Binding a death-on-curing family toxin with a minibinder

The target is a type II toxin-antitoxin system death-on-curing family toxin from Planctomycetota, possibly a single domain of it. The binder has 76 residues.

Target sequence: MGIELVLWIHAESIARFGGSEGVRDAGLLASALERPKHRWALAPEPPSIGRLAAAYAFGIARNHPFTDGNKRTAFVVCFAFLARNGWRVEAEPEELYDVFLGLAEGRVDEESLERWLASRLRPHASP

Starting design: MERLEEARKRLEKHSGDPEAGFERSLDLIEVIEDAMDEGNLSEEEKEKAREALREVFEAFAKYFKKSKKVAKFFEN

Predicted complex (target, then binder):
């Protein structure tokens, strides 16, 4: 996913749900978006979709590139990536909340997120 | 931009079903991404893409309204 679309996603999330606007560190945002590319490029075998999705979410949520809305942006980017690759996550909204809050607070690491996603991935009907 | 309008219509068609709306909103993001990746969007086309993205977040809001705890997830 390109950086311009991620910036649009962040801006709309702030406009809709509140919080302070702004990019705290554009370099950290760029690094977060390169994380799944590095996983893909450096792996001896193609990484799972869950591993790449977890890299997106962890990179954004933990690098804190935005003033506010880092966990929201991480969530949207992660799920948009999964859906475009044919996967949906079967979980109740409260479970989604708890996992992404844990990611933002440092209680859930990238590997734990990958395993959580992997156990819940289901086929997504894409047009 | 034809794909964008088709995806917006699909999302609107499911506006009364928060779960289906959530899934169609992710499809709409994919179409927005494809349009931006092709490049050369006019200012009018960019505005339509931003309008579509606002509709995505309306669908997200409906989906997460199922729990007051989860609604706060998107408040901060």
């Amino acid at each position: 996913m390109g950086i311009e679309l991620v910036l649009w996603i962040h801006a709309e999330s702030i406009a809709r749900f509140g919080g302070s606007e702004g990019v705290r560190d554009a370099g950290l945002l760029a690094s977060a978006l390169e994380r799944p590319k590095h996983r893909w490029a450096l792996a001896p075998e193609p990484p799972s979709i869950g591993r790449l999705a977890a890299a997106y979410a962890f990179g954004i949520a933990r690098n804190h590139p935005f003033t506010d809305g880092n966990k929201r942006t991480a969530f949207v980017v992660c799920f948009a990536f999964l859906a475009r690759n044919g996967w949906r996550v079967e979980a109740e909204p409260e479970e989604l909340y708890d996992v992404f809050l844990g990611l933002a607070e440092g209680r859930v690491d990238e590997e734990s997120l990958e395993r959580w996603l992997a156990s819940r991935l289901r086929p997504h009907a894409s047009p | 931009m034809e794909r964008l309008e088709e995806a917006r219509k699909r999302l609107e068609k499911h506006s009364g079903d928060p779960e289906a709306g959530f899934e169609r909103s992710l499809d709409l993001i994919e179409v927005i991404e494809d349009a931006m990746d092709e490049g050369n969007l006019s200012e009018e086309e960019k505005e339509k893409a931003r309008e579509a993205l606002r509709e995505v977040f309306e669908a997200f809001a409906k989906y997460f309204k199922k729990s007051k705890k989860v609604a706060k997830f998107f408040e901060n």

The binder lies mainly along the target's helices. Its second helix covers the target's Phe79, Ala83 and Arg84, its third runs past Trp8, Glu12 and Phe17, and its tail reaches Arg72 and Tyr97. All structures and effects here come from computation, not from experiment. Every swap is in the binder, and each step is compared with the current lead, the best design so far.

Step 1. How would you characterise the impact of R10F/K46M/R50L on the bound state? Prediction: It is essentially unaltered. Phe10 still touches the target's Pro127, and Met46 and Leu50 still rest on its Trp8. The salt bridge from Arg50 to the target's Glu12 disappears at no net cost, suggesting it is dispensable. The starting design remains the lead.

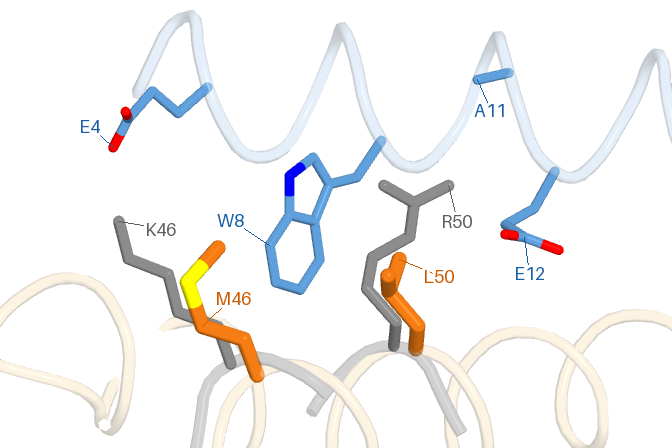
R50L and K46M near the target's Trp8 and Glu12, with old side chains gray, new ones orange and target residues blue. Dashes in these pictures mark polar contacts in a single prediction; only those that persist from model to model count as bonds in the text.

Step 2. Is binding to the target preserved in the F57H/Y63F/F74M variant? Prediction: Preserved and improved. His57 gives up phenylalanine's contacts with the target's Arg16 and Val76 but hydrogen-bonds to its Ile9 backbone. Phe63 adds the target's Leu96 to its Pro93 contact, and Met74 gains a backbone hydrogen bond to the target's Arg72. These gains may outweigh the loss of the binder's Lys69 contacts. All three swaps carry forward.

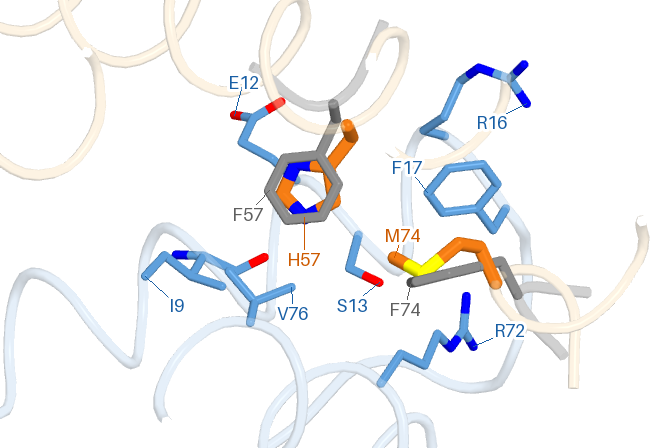
F57H and F74M with the target's Ile9, Glu12, Phe17 and Arg72.

Step 3. Is R10N/L53Q/E58K affinity-enhancing, affinity-reducing or affinity-neutral? Prediction: Strongly affinity-reducing. The binder docks differently. Leu53 sat against the target's Trp8, Ile9 and Glu12, whereas Gln53 lands by its Ala91 and Pro93. Lys58 loses glutamate's salt bridge to the target's Arg16, and Asn10 finds no lasting partner. A polar group on a greasy patch and a reversed charge could each unseat the helix.

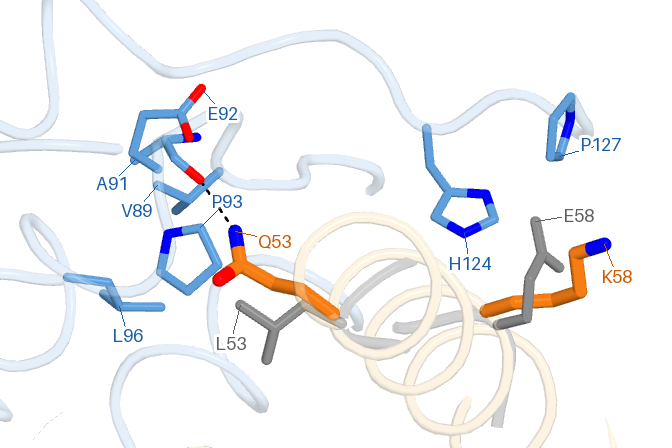
L53Q and E58K near the target's Ala91, Pro93 and His124, with the two designs superimposed.

Step 4. If the current lead acquires H57L/V70F/M74W, which way would binding move? Prediction: Downward, most likely. Leu57 cannot make histidine's hydrogen bond to the target's Ile9. Phe70 keeps only Tyr97 of valine's three target partners, losing Pro93 and Glu94. Trp74 reaches the target's Val76, but that apparently does not compensate.

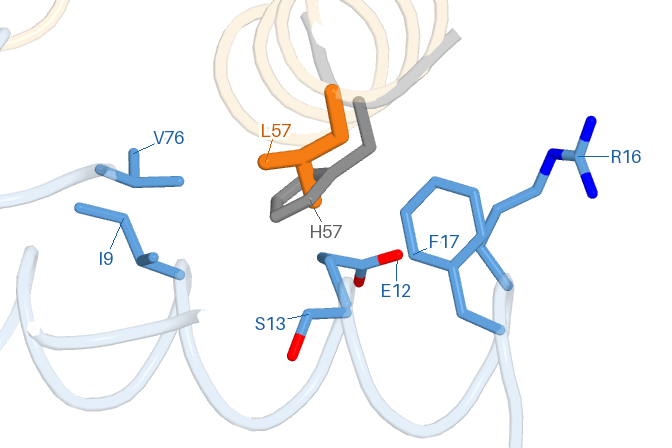
H57L among the target's Ile9, Glu12, Ser13 and Phe17.

Step 5. What does D37K/E58D/F60I do to the bound state? Prediction: It is stabilised. The shorter Asp58 keeps the salt bridge to the target's Arg16. Ile60 stays on the target's Val76 but leaves its Phe75, and Lys37 brings positive charge near its Arg84. These contacts do not explain the gain. The variant becomes the current lead.

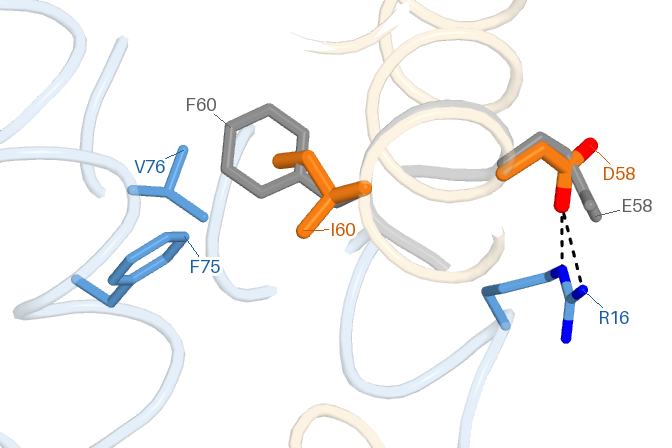
F60I and E58D with the target's Arg16, Phe75 and Val76.

Step 6. Does the D34W/L53Y/V70I variant preserve binding? Prediction: No, it is greatly reduced. No reliable bound arrangement emerges, so new contacts cannot be read. Tryptophan cannot replace Asp34's salt bridge to the target's Arg84, and tyrosine may fit poorly where Leu53 meets the target's Trp8 and Ile9. Ile70 also enlarges the side chain facing the target's Pro93.

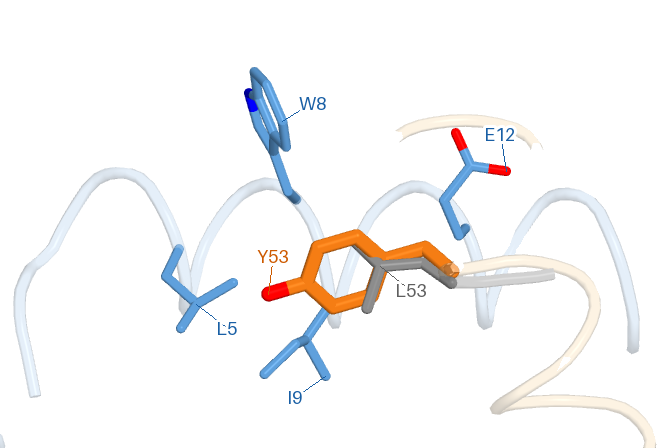
L53Y beside the target's Leu5, Trp8, Ile9 and Glu12, with the variant overlaid on the lead.

Step 7. Does D34Q/M36Y/R54K enhance affinity, reduce it or leave it alone? Prediction: It reduces affinity sharply. The model cannot place this binder with confidence. Gln34 removes a charge paired with the target's Arg84, Tyr36 puts a ring where methionine lay on its Glu4, Leu5 and Trp8, and Lys54 alters a partner of its Glu12. Any of these could contribute.

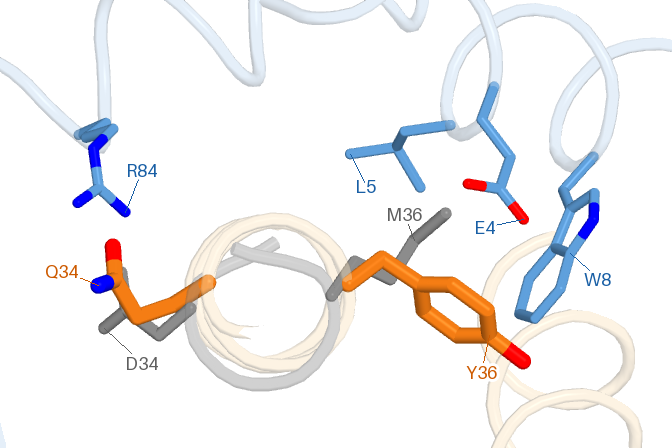
M36Y and D34Q by the target's Leu5, Trp8 and Arg84, with the variant overlaid on the lead.

Step 8. Suppose the current lead takes on L26A/K46E/F63I: where does binding go? Prediction: Far downward, most likely. Ala26 loses the target's Phe79 and only grazes its Ala83, while Ile63 keeps the target's Pro93 but loses Leu96. Glu46 sets a negative charge beside the target's Glu4. Thinner hydrophobic packing and charge repulsion plausibly add up.

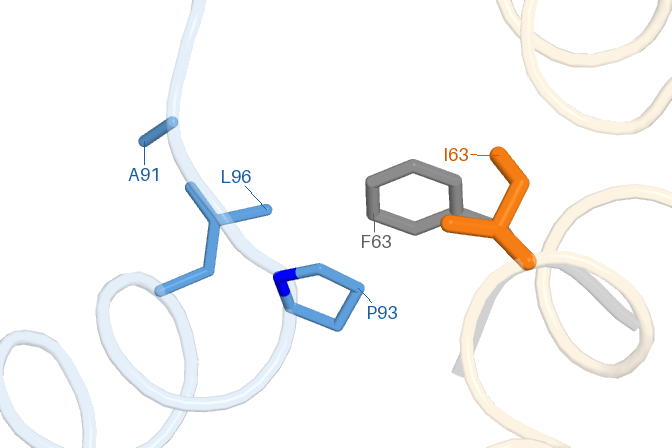
F63I next to the target's Ala91, Pro93 and Leu96.

Step 9. How would you describe the effect of L26M/L53M/A61I on the bound state? Prediction: It is destabilised. Met26 adds the target's Ala80, and Ile61 stays on its Phe17. However, Met53 loses leucine's contact with the target's Trp8, as does the binder's Lys46. Branched leucine may fit that ring better than flexible methionine does.

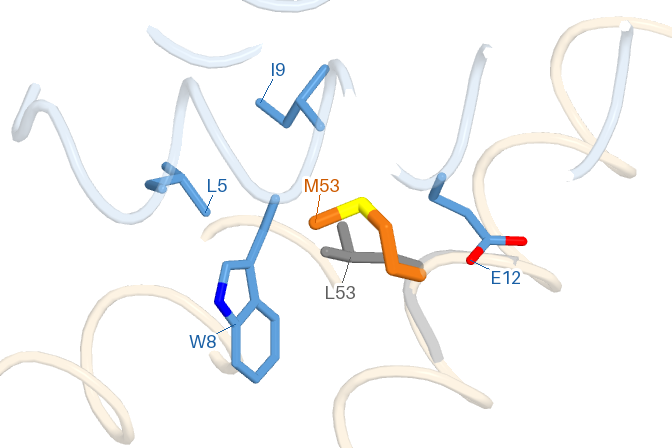
L53M with the target's Leu5, Trp8, Ile9 and Glu12.

Step 10. Is binding retained with E23A/K46R/L53F? Prediction: No, it falls steeply. The modelled placement is too uncertain to interpret. Ala23 removes the charge that paired with the target's Arg88, while Arg46 and Phe53 both add bulk by its Trp8. The binder's Leu53 may be hard to replace, although it is never changed alone.

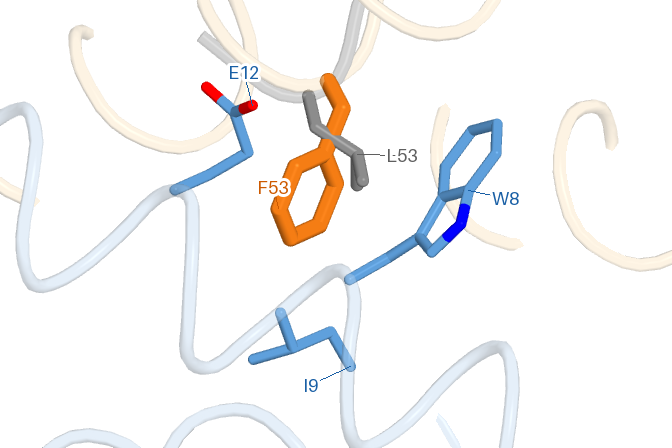
L53F near the target's Trp8, Ile9 and Glu12.

Step 11. Would you categorise M36L/E75Y/N76Q as affinity-enhancing, affinity-reducing or affinity-neutral? Prediction: Affinity-enhancing. Leu36 keeps methionine's contacts with the target's Glu4, Leu5 and Trp8, and the binder's Ile32 joins it on Trp8. Tyr75 stays on the target's Phe17 and adds a hydrogen bond to its Arg16. Gln76, longer than the loosely placed asparagine, hydrogen-bonds to the target's Tyr97. A better-anchored tail may contribute. All three swaps enter the current lead.

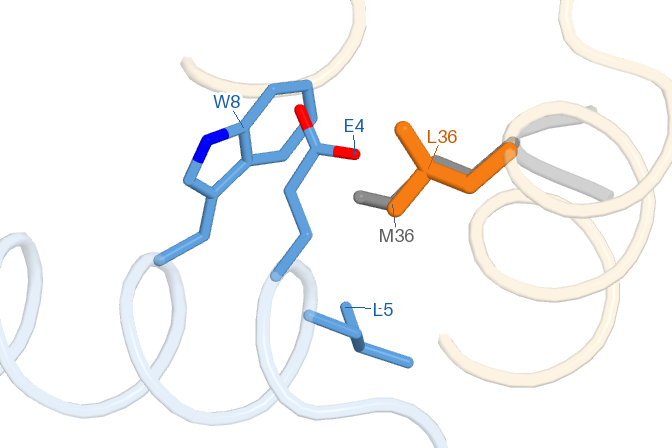
M36L beside the target's Glu4, Leu5 and Trp8.

Step 12. If E23Q/E30T/L36Y is added to the current lead, which direction does binding take? Prediction: Probably downward. Gln23 stays on the target's His124, and Thr30 adds its Ala83 and a backbone hydrogen bond with Arg84. Tyr36 hydrogen-bonds to the target's Glu4 but leaves Leu5, while the binder's Ile32 and Arg50 come off the target's Trp8. The lost packing seems to matter more than the new bonds.

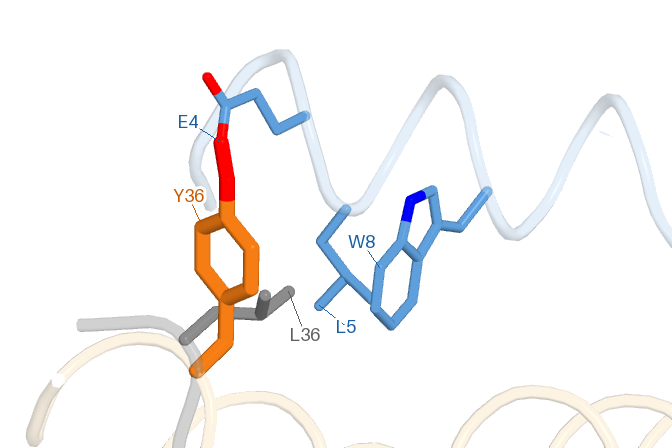
L36Y with the target's Glu4, Leu5 and Trp8.

Step 13. How does the bound state respond to E30V/H57L/M74F? Prediction: It is destabilised. Val30 makes the same contacts as Thr30 did. Phe74 touches more of the target, adding Phe75 and Val76, but loses its backbone hydrogen bond to Arg72. Leu57 again forfeits the bond to the target's Ile9, a loss shared with step 4 and a possible common cause.

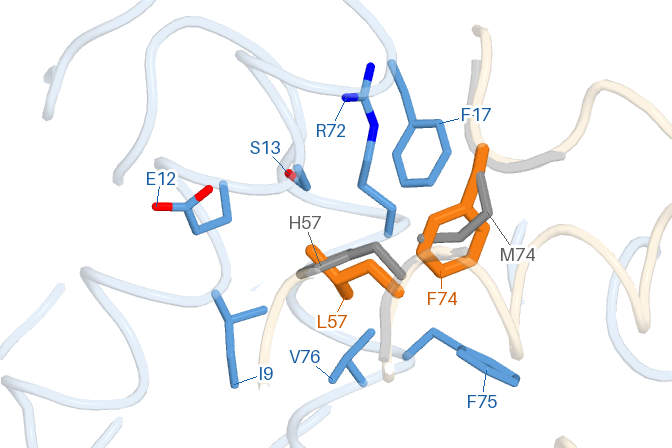
H57L and M74F among the target's Ile9, Phe17, Arg72 and Phe75.

Step 14. Is binding preserved in the K46Q/I60A/V70E variant? Prediction: No, it is much reduced. Gln46 drops the salt bridge that lysine now makes with the target's Glu4, and Ala60 no longer reaches its Val76. Glu70 leaves the target's Pro93 and Tyr97 and faces the like-charged Glu94, which also loses its hydrogen bond with the binder's Ser67. An acid seems ill suited to this spot.

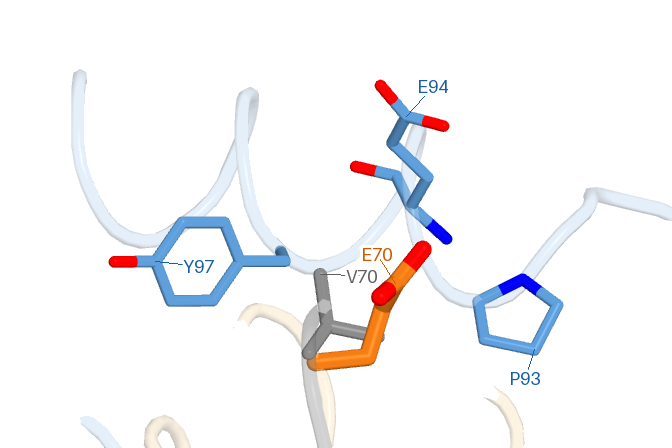
V70E by the target's Pro93, Glu94 and Tyr97.

Step 15. Is E33K/K37H/F73D enhancing, reducing or neutral for affinity? Prediction: Affinity-reducing. Lys33 turns a salt bridge with the target's Arg84 into a like-charge encounter, and the binder's Asp34 loses its bridge too. His37 makes no stable contact. Phe73 lay among the target's Lys71, Phe75, Tyr97 and Phe100, but the small, charged Asp73 keeps only Tyr97. Both sites probably contribute.

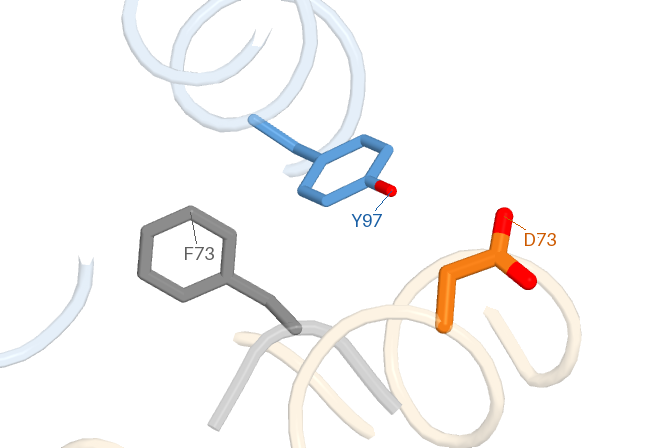
F73D and the target's Tyr97, with the two designs superimposed.

Step 16. Were the current lead to acquire R24V/K46Y/F64I, which way would binding shift? Prediction: Sharply downward, most likely. Val24 cannot make arginine's hydrogen bond to the target's Ala125 backbone, and Tyr46 gives up the salt bridge to its Glu4. Ile64 keeps the target's Phe75 but loses Pro93 and Leu96, suggesting that phenylalanine's reach is needed to span them.

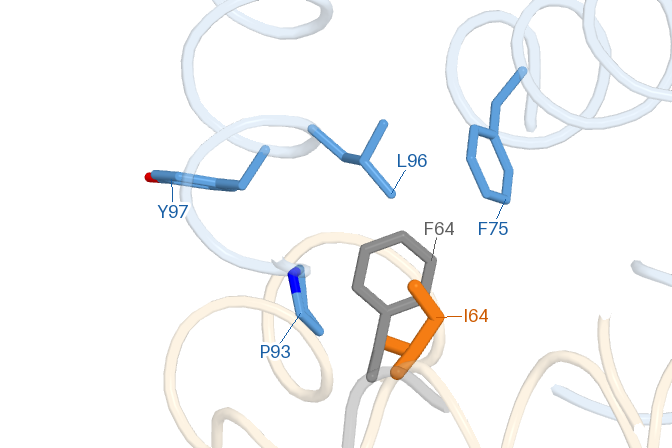
F64I with the target's Phe75, Pro93, Leu96 and Tyr97.

The best design is the one from step 11, which combines F57H/Y63F/F74M, D37K/E58D/F60I and M36L/E75Y/N76Q. It is predicted to bind far better than the start, with a confidently modelled interface.

Final design: MERLEEARKRLEKHSGDPEAGFERSLDLIEVIEDALKEGNLSEEEKEKAREALREVHDAIAKFFKKSKKVAKFMYQ

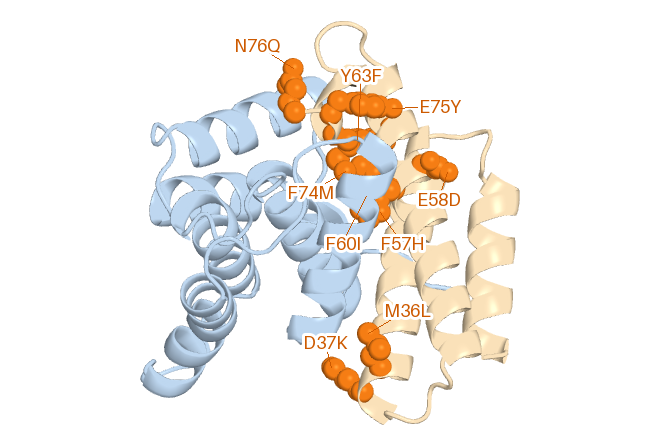
The whole final complex, with the target pale blue, the binder pale orange and side chains that differ from the start as orange spheres.

What does this target want from a binder? Because the swaps come in groups, each preference is an inference. The predictions favor leucine at binder positions 36 and 53 against the target's Trp8 and its neighbours, and at 26 against its Phe79. They favor phenylalanine at binder positions 63, 64 and 73, with valine at 70, to cover the target's hydrophobic surface around Phe75, Pro93, Leu96 and Tyr97.

Around that packing, they favor hydrogen bonds from the binder's His57, Met74 backbone, Tyr75 and Gln76 to the target's Ile9, Arg72, Arg16 and Tyr97, respectively. Acids at binder positions 33 and 34 suit the target's Arg84, an acid at 58 suits its Arg16, and the binder's Arg54 complements its Glu12.

The predictions disfavor replacing the binder's Leu53 or His57, putting tyrosine at 36, trimming its hydrophobic anchors, or placing lysine at 33 or 58 or glutamate at 46 or 70. Extra contacts from a larger side chain are no guarantee of better modelled binding.